The target is the flagellar protein FlaF from Cohaesibacter.

Target sequence: MYNQSAAKAYQQAGNIGGSPREKEAAMFLKAAAFLQRAKAETSTREDWDHALSFNRNVWTFIVGELMDDNHEMPAEIRQNIVNLGIFTFNQTLRIIGEPRSTGVDALININRSIAEGLRGKT

Starting nanobody, numbered sequentially along the chain: QVQLQESGGGLVQAGGSLRLSCTASGRTLVILKAGWFRQAPGKEREFVATVGLLGDSTDYADSVKGRFTISRDNAKNTVYLQMNSLKPEDTAVYYCAADIPNFDSGGVEYDYWGQGTQVTVSS

Nothing here is measured: the structures and all effects on binding are computed predictions.

## Mutant 1

Glycine 106 to tyrosine alters the nanobody's CDR3 where it grazes the target's Thr102, Asp105 and Ala106. This is expected to hurt, and the starting design remains the running best. The mutant has no reliable placement on FlaF, perhaps because a rigid aromatic ring crowds this spot.

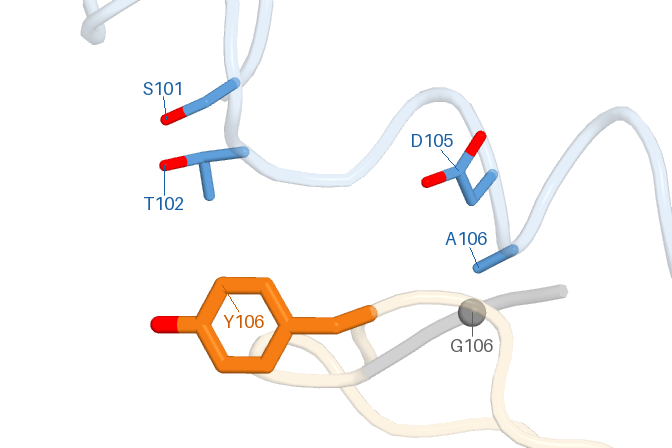
Glycine 106 to tyrosine near the target's Thr102, Asp105 and Ala106, with the old side chain gray, the new one orange and target residues blue. Throughout, dashed lines are the polar contacts of just the one model drawn; the discussion ignores those that don't recur across predictions.

## Mutant 2

In CDR1, valine 30 to phenylalanine enlarges a side chain resting against the target's Asn80 and Leu84. The mutant is expected to be a weaker binder and is dropped. Its position is uncertain; the helix surface here may suit a compact side chain.

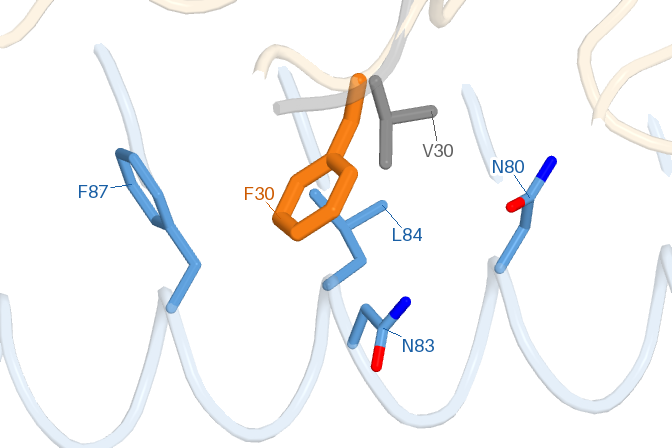
Valine 30 to phenylalanine beside the target's Asn80, Asn83, Leu84 and Phe87.

## Mutant 3

Aspartate 104 to glutamate lengthens a CDR3 residue that forms a salt bridge with the target's Arg100. Little change is expected, so aspartate stays. The bridge survives, probably because either acid can reach the arginine. Elsewhere, new packing with the target's Ile95, Ala106 and Ser113 comes with lost contacts at Asn80, Leu84 and Asn109.

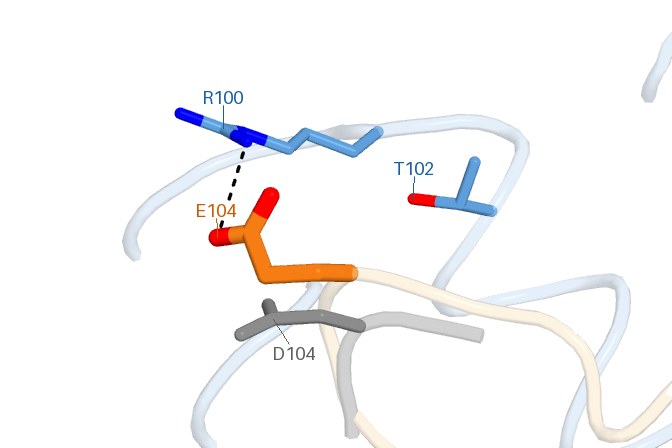
Aspartate 104 to glutamate with the target's Arg100 and Thr102.

## Mutant 4

Threonine 58 to serine removes a methyl group from a CDR2 residue with no consistent target contact. The mutation is expected to hurt and is not kept. The complex becomes uncertain, which the contacts do not explain.

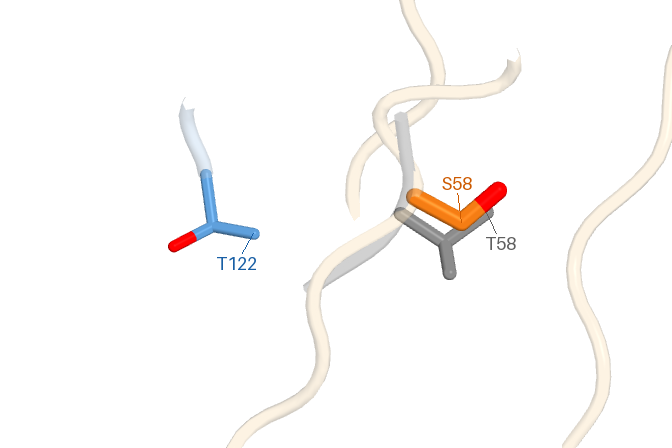
Threonine 58 to serine with the target's Thr122.

## Mutant 5

Serine 57 to asparagine changes a CDR2 residue that brushes the target's Gly117 and Gly120. It is expected to help and joins the running best. Asn57 lies against the target's Glu116 and hydrogen-bonds to its backbone, suggesting that the longer amide has a useful reach. The nanobody's framework Ala75 also gains a backbone hydrogen bond to the target's Glu76.

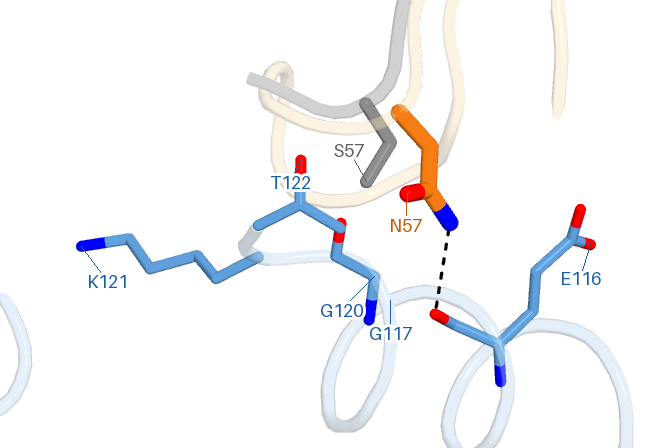
Serine 57 to asparagine near the target's Glu116, Gly117 and Gly120.

## Mutant 6

Proline 101 to arginine and phenylalanine 103 to arginine both fall in CDR3. The proline sits against the target's Phe87 and Ile110; the phenylalanine contacts Phe87, Asn90, Gln91 and Arg94, with a backbone hydrogen bond to Gln91. The pair is expected to hurt badly and is discarded. No dependable binding mode emerges. Positive charge beside hydrophobic residues and the target's own arginine may be costly, though either mutation could be responsible.

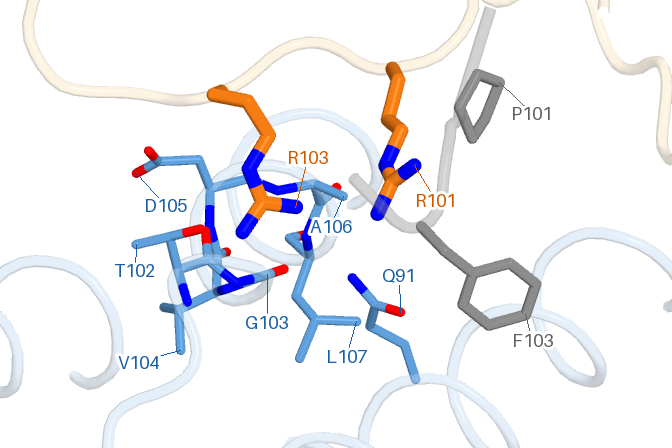
Proline 101 and phenylalanine 103 to arginine, overlaid on the earlier pose near the target's Gln91, Asp105 and Ala106.

## Mutant 7

Proline 101 to serine replaces the ring touching the target's Phe87 and Ile110, while glycine 106 to alanine adds a methyl group at the edge of its Asp105. A much weaker binder is expected, and neither is retained. The docking is unresolved. Serine offers less nonpolar surface and backbone restraint than proline, a plausible cause, although the alanine may contribute.

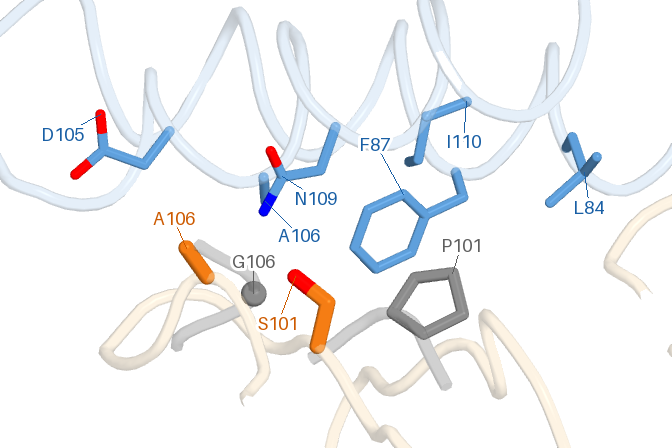
Proline 101 to serine and glycine 106 to alanine near the target's Phe87, Asp105 and Ile110.

## Mutant 8

Proline 101 to methionine, again at the target's Phe87 and Ile110, accompanies glycine 107 to tyrosine, where CDR3 skims the target's Asp105. Together they are expected to hurt greatly, leaving the running best unchanged. The nanobody finds no convincing position. Methionine is nonpolar, so proline's shape may matter too, but every replacement for it comes with another mutation.

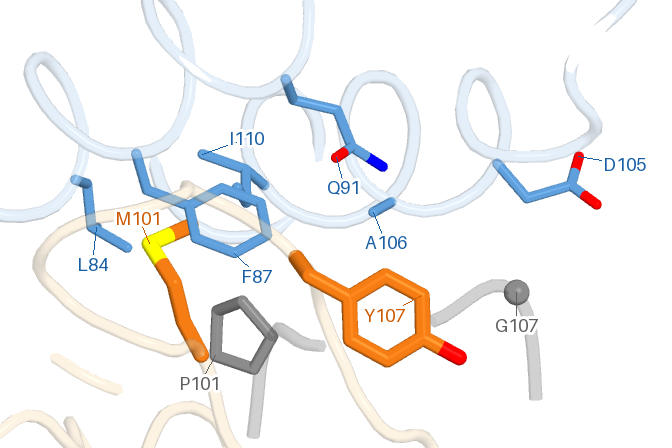
Proline 101 to methionine and glycine 107 to tyrosine, overlaid on the earlier pose near the target's Phe87, Asp105 and Ile110.

## Mutant 9

Phenylalanine 103 to proline removes the aromatic ring that meets the target's Phe87, Asn90, Gln91 and Arg94. This mutant is expected to be a stronger binder and becomes the running best. Pro103 still touches Phe87 and Arg94 and keeps the backbone hydrogen bond to Gln91. With no contact gained, the benefit may come from stiffening CDR3 in a suitable shape.

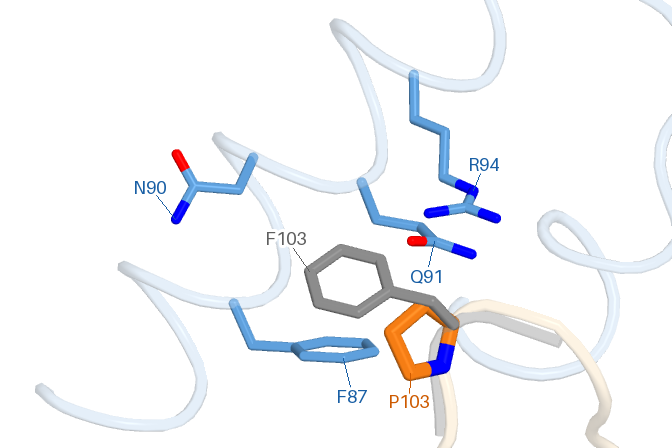
Phenylalanine 103 to proline beside the target's Phe87, Asn90, Gln91 and Arg94.

## Mutant 10

CDR1 receives leucine 29 to serine and leucine 32 to phenylalanine. In the running best, Leu29 has no lasting target contact, while Leu32 nestles among the target's Leu84, Ile110 and Ser113. The expectation is a far weaker binder, so both leucines stay. The arrangement of the complex is unclear. Phenylalanine may overfill the space between helices, or serine may unsettle the loop.

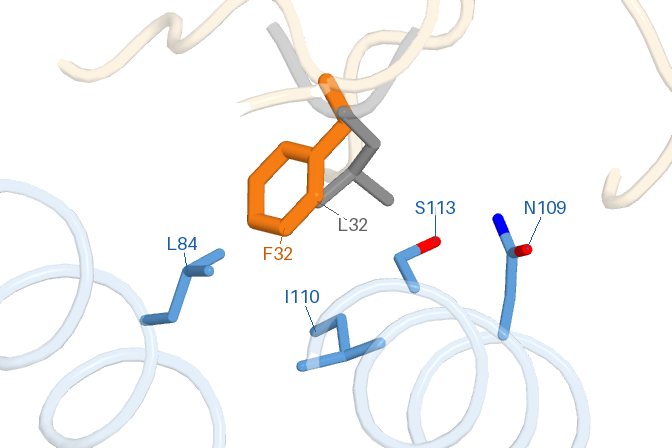
Leucine 32 to phenylalanine, overlaid on the earlier pose among the target's Leu84, Ile110 and Ser113.

## Mutant 11

Asparagine 102 to histidine and glycine 106 to phenylalanine add rings to CDR3. The asparagine lightly touches the target's Phe87 and Ala106, and the glycine its Thr102 and Asp105. They are expected to hurt severely and are set aside. No trustworthy pose results. This echoes tyrosine at position 106, though the histidine's share is unknown.

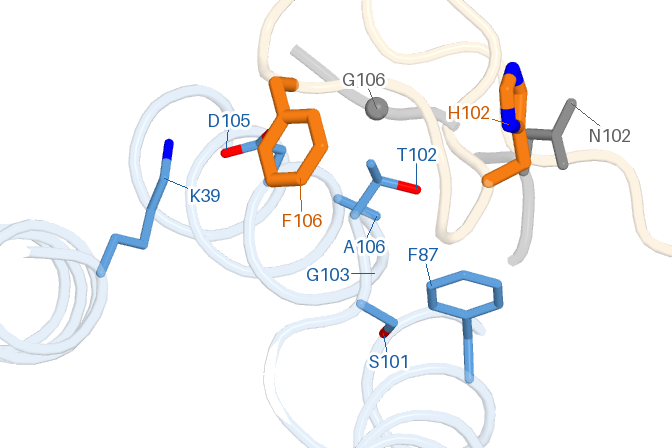
Asparagine 102 to histidine and glycine 106 to phenylalanine, overlaid on the earlier pose near the target's Phe87, Thr102 and Asp105.

## Mutant 12

Threonine 28 to glutamine changes a CDR1 residue lacking regular target contact, and aspartate 56 to glycine trims a CDR2 residue that grazes the target's Gly117. The combination is expected to help, and both enter the running best. Gln28 reaches the target's Asn83, Gly56 brushes its Lys121, and the nanobody's Leu53 gains contact with its Ser113. Glutamine's reach, a more flexible CDR2 or both could account for the gain.

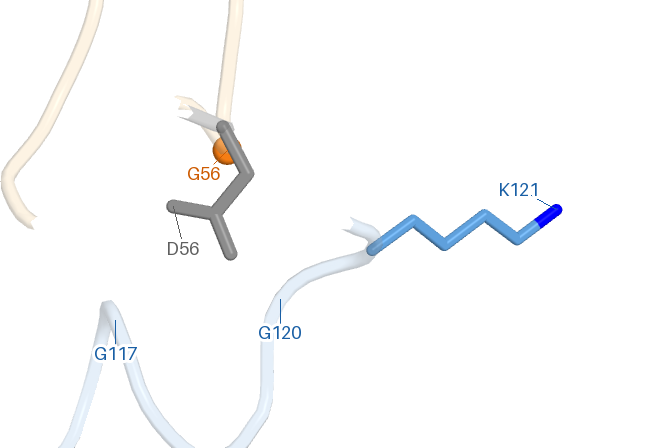
Aspartate 56 to glycine near the target's Gly117, Gly120 and Lys121.

## Mutant 13

Proline 103 to arginine replaces the CDR3 residue that meets the target's Phe87 and Arg94 and hydrogen-bonds to Gln91. With it comes serine 105 to leucine, at a faint contact with the target's Ala106. The mutant is expected to be a much weaker binder and goes no further. Its placement is doubtful. As in mutant 6, repulsion from Arg94 is possible, but neither mutant isolates the arginine.

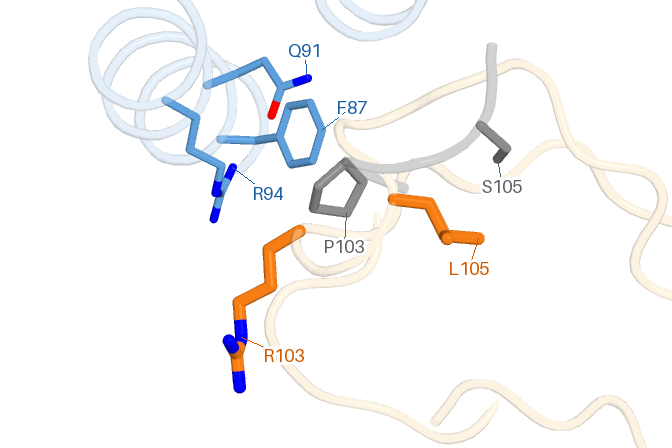
Proline 103 to arginine and serine 105 to leucine, overlaid on the earlier pose near the target's Phe87, Gln91 and Arg94.

## Mutant 14

Valine 30 to glutamine puts an amide where CDR1 meets the target's Asn80 and Leu84; glycine 106 to arginine adds charge beside its Asp105 and Ala106. These mutations are expected to hurt, and the running best stands. Gln30 keeps valine's partners and adds the target's Asn83, while Arg106 leans on its Thr102. The nanobody's Ala75 makes a backbone hydrogen bond to the target's Glu76, but framework Asp73 also approaches that acid. Repulsion there, or a polar group against Leu84, may outweigh the added contacts.

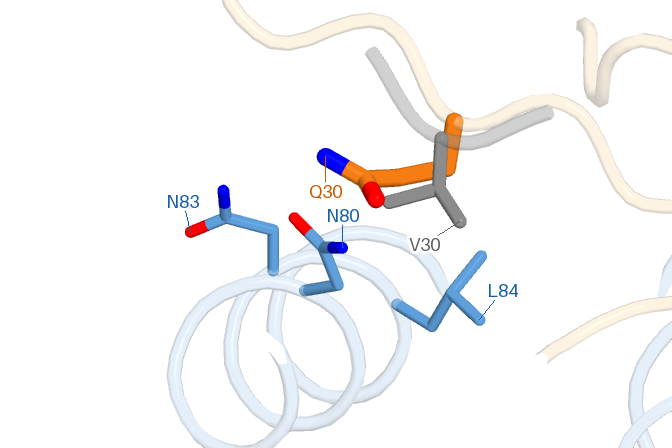
Valine 30 to glutamine beside the target's Asn80, Asn83 and Leu84.

## Mutant 15

Aspartate 99 to serine shortens the CDR3 residue that hydrogen-bonds to the target's Asn109. Glycine 106 to lysine accompanies it, at the fringe of the target's Asp105 and Ala106. A weaker binder is expected, so neither is adopted. Ser99 keeps the hydrogen bond, Lys106 only skims Asp105, and the nanobody's Asp104 gains a salt bridge with the target's Arg94. These contacts do not account for the loss.

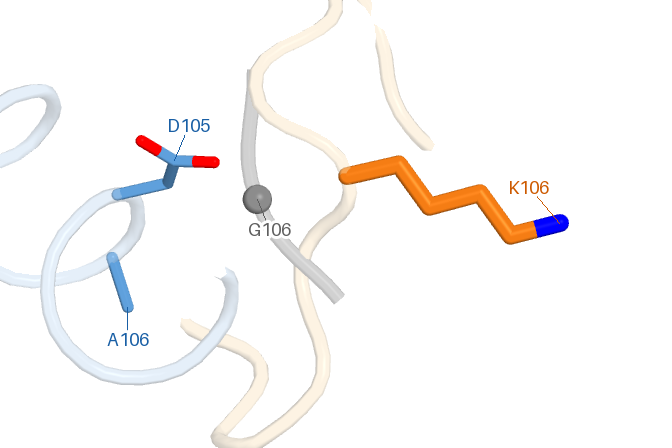
Glycine 106 to lysine near the target's Asp105 and Ala106.

## Mutant 16

Glycine 56 to threonine adds a side chain where CDR2 just reaches the target's Lys121. It is expected to make little difference, and glycine is kept. Thr56 grazes the target's Gly117 and Gly120, and the nanobody's Leu53 picks up its Leu84. Glycine's flexibility therefore seems inessential at this peripheral position.

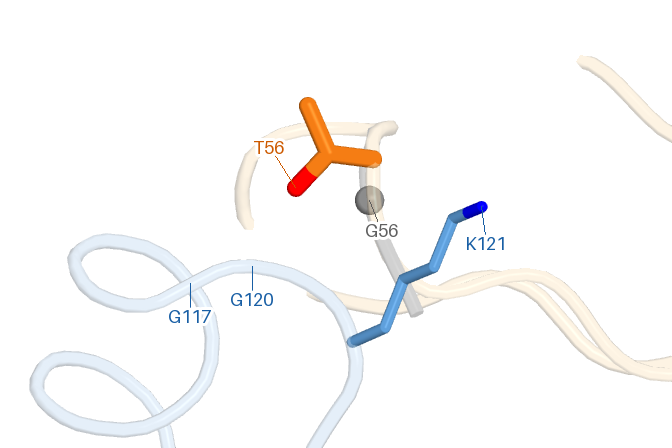
Glycine 56 to threonine near the target's Gly117, Gly120 and Lys121.

## Mutant 17

Leucine 54 to phenylalanine enlarges a CDR2 residue lying against the target's Gly117 and Leu118. Glycine 106 to asparagine comes with it, where CDR3 brushes the target's Asp105 and Ala106. The pair is expected to help and is carried into the running best. Phe54 keeps leucine's partners and extends to the target's Ile77 and Ile81, although the nanobody's Leu53 loses Ser113. Asn106 only grazes the target's Thr102 and Asp105. Fuller coverage of a hydrophobic patch is a likely explanation, but the two mutations are not separated.

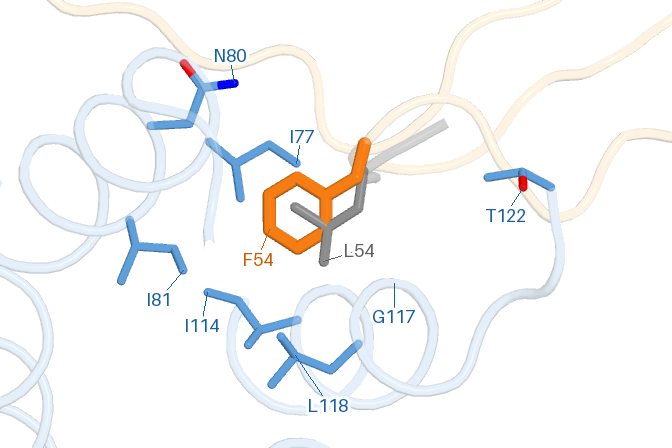
Leucine 54 to phenylalanine among the target's Ile77, Ile81, Gly117 and Leu118.

## Mutant 18

Leucine 53 to tryptophan enlarges the CDR2 contact with the target's Ile114, and asparagine 57 to serine reverts the residue bonded to the backbone of its Glu116. This is expected to hurt considerably, and both are declined. Trp53 touches Ile114 and the target's Ile81, which the nanobody's Phe54 loses. Ser57 hydrogen-bonds to Glu116 but no longer lies against it. Tryptophan may crowd its neighbor, and the reversion probably forfeits the gain from mutant 5.

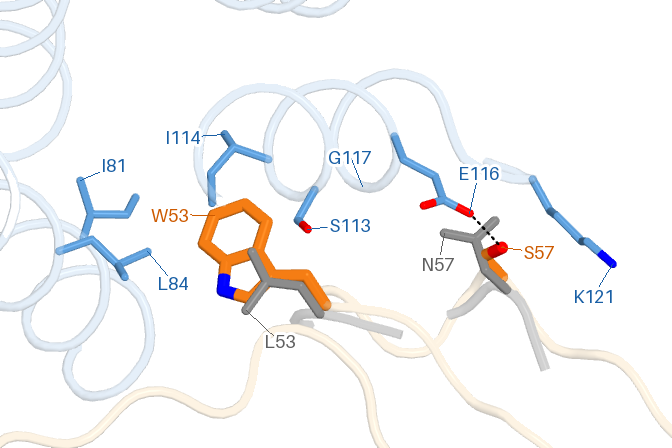
Leucine 53 to tryptophan and asparagine 57 to serine near the target's Ile81, Ile114 and Glu116.

## The overall best

Mutant 17 is the overall best, with a confidently modelled interface, and is expected to be a much stronger binder than the starting design. It carries threonine 28 to glutamine, leucine 54 to phenylalanine, aspartate 56 to glycine, serine 57 to asparagine, phenylalanine 103 to proline and glycine 106 to asparagine.

Its sequence: QVQLQESGGGLVQAGGSLRLSCTASGRQLVILKAGWFRQAPGKEREFVATVGLFGGNTDYADSVKGRFTISRDNAKNTVYLQMNSLKPEDTAVYYCAADIPNPDSNGVEYDYWGQGTQVTVSS

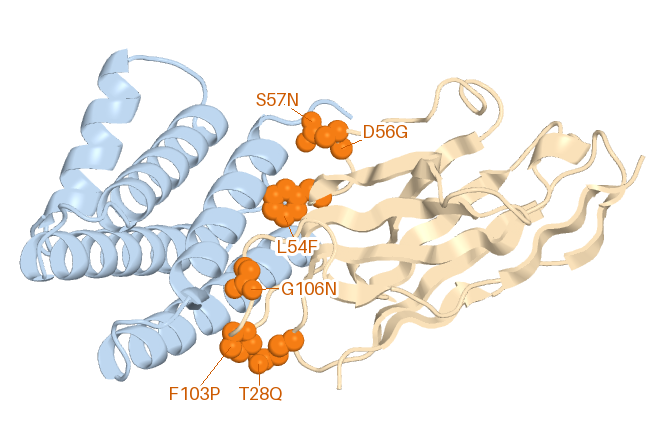
The whole complex, with FlaF pale blue, the nanobody pale orange and side chains that differ from the start as orange spheres.

## What FlaF wants from a binder

The predictions favor fitted nonpolar side chains across FlaF's helices. The nanobody's compact Val30 and Leu32 cover the target's Leu84, and Leu53 meets its Ile114. There is room for an aromatic ring at nanobody position 54, facing the target's Ile77, Ile81, Gly117 and Leu118. In CDR3, prolines at 101 and 103 are favored against the target's Phe87, with a backbone hydrogen bond from 103 to its Gln91.

Around this core, the favored design places polar groups: Asn57 at the backbone of the target's Glu116, Asp99 at its Asn109, and Asp104 in a salt bridge with its Arg94. Position 56 accepts glycine or threonine.

The predictions disfavor phenylalanine at nanobody position 30, serine at 58 and tyrosine at 106. On less certain evidence from paired mutations, they also argue against replacing Pro101, placing large rings at 32 or 53, and adding positive charge at 103 or 106.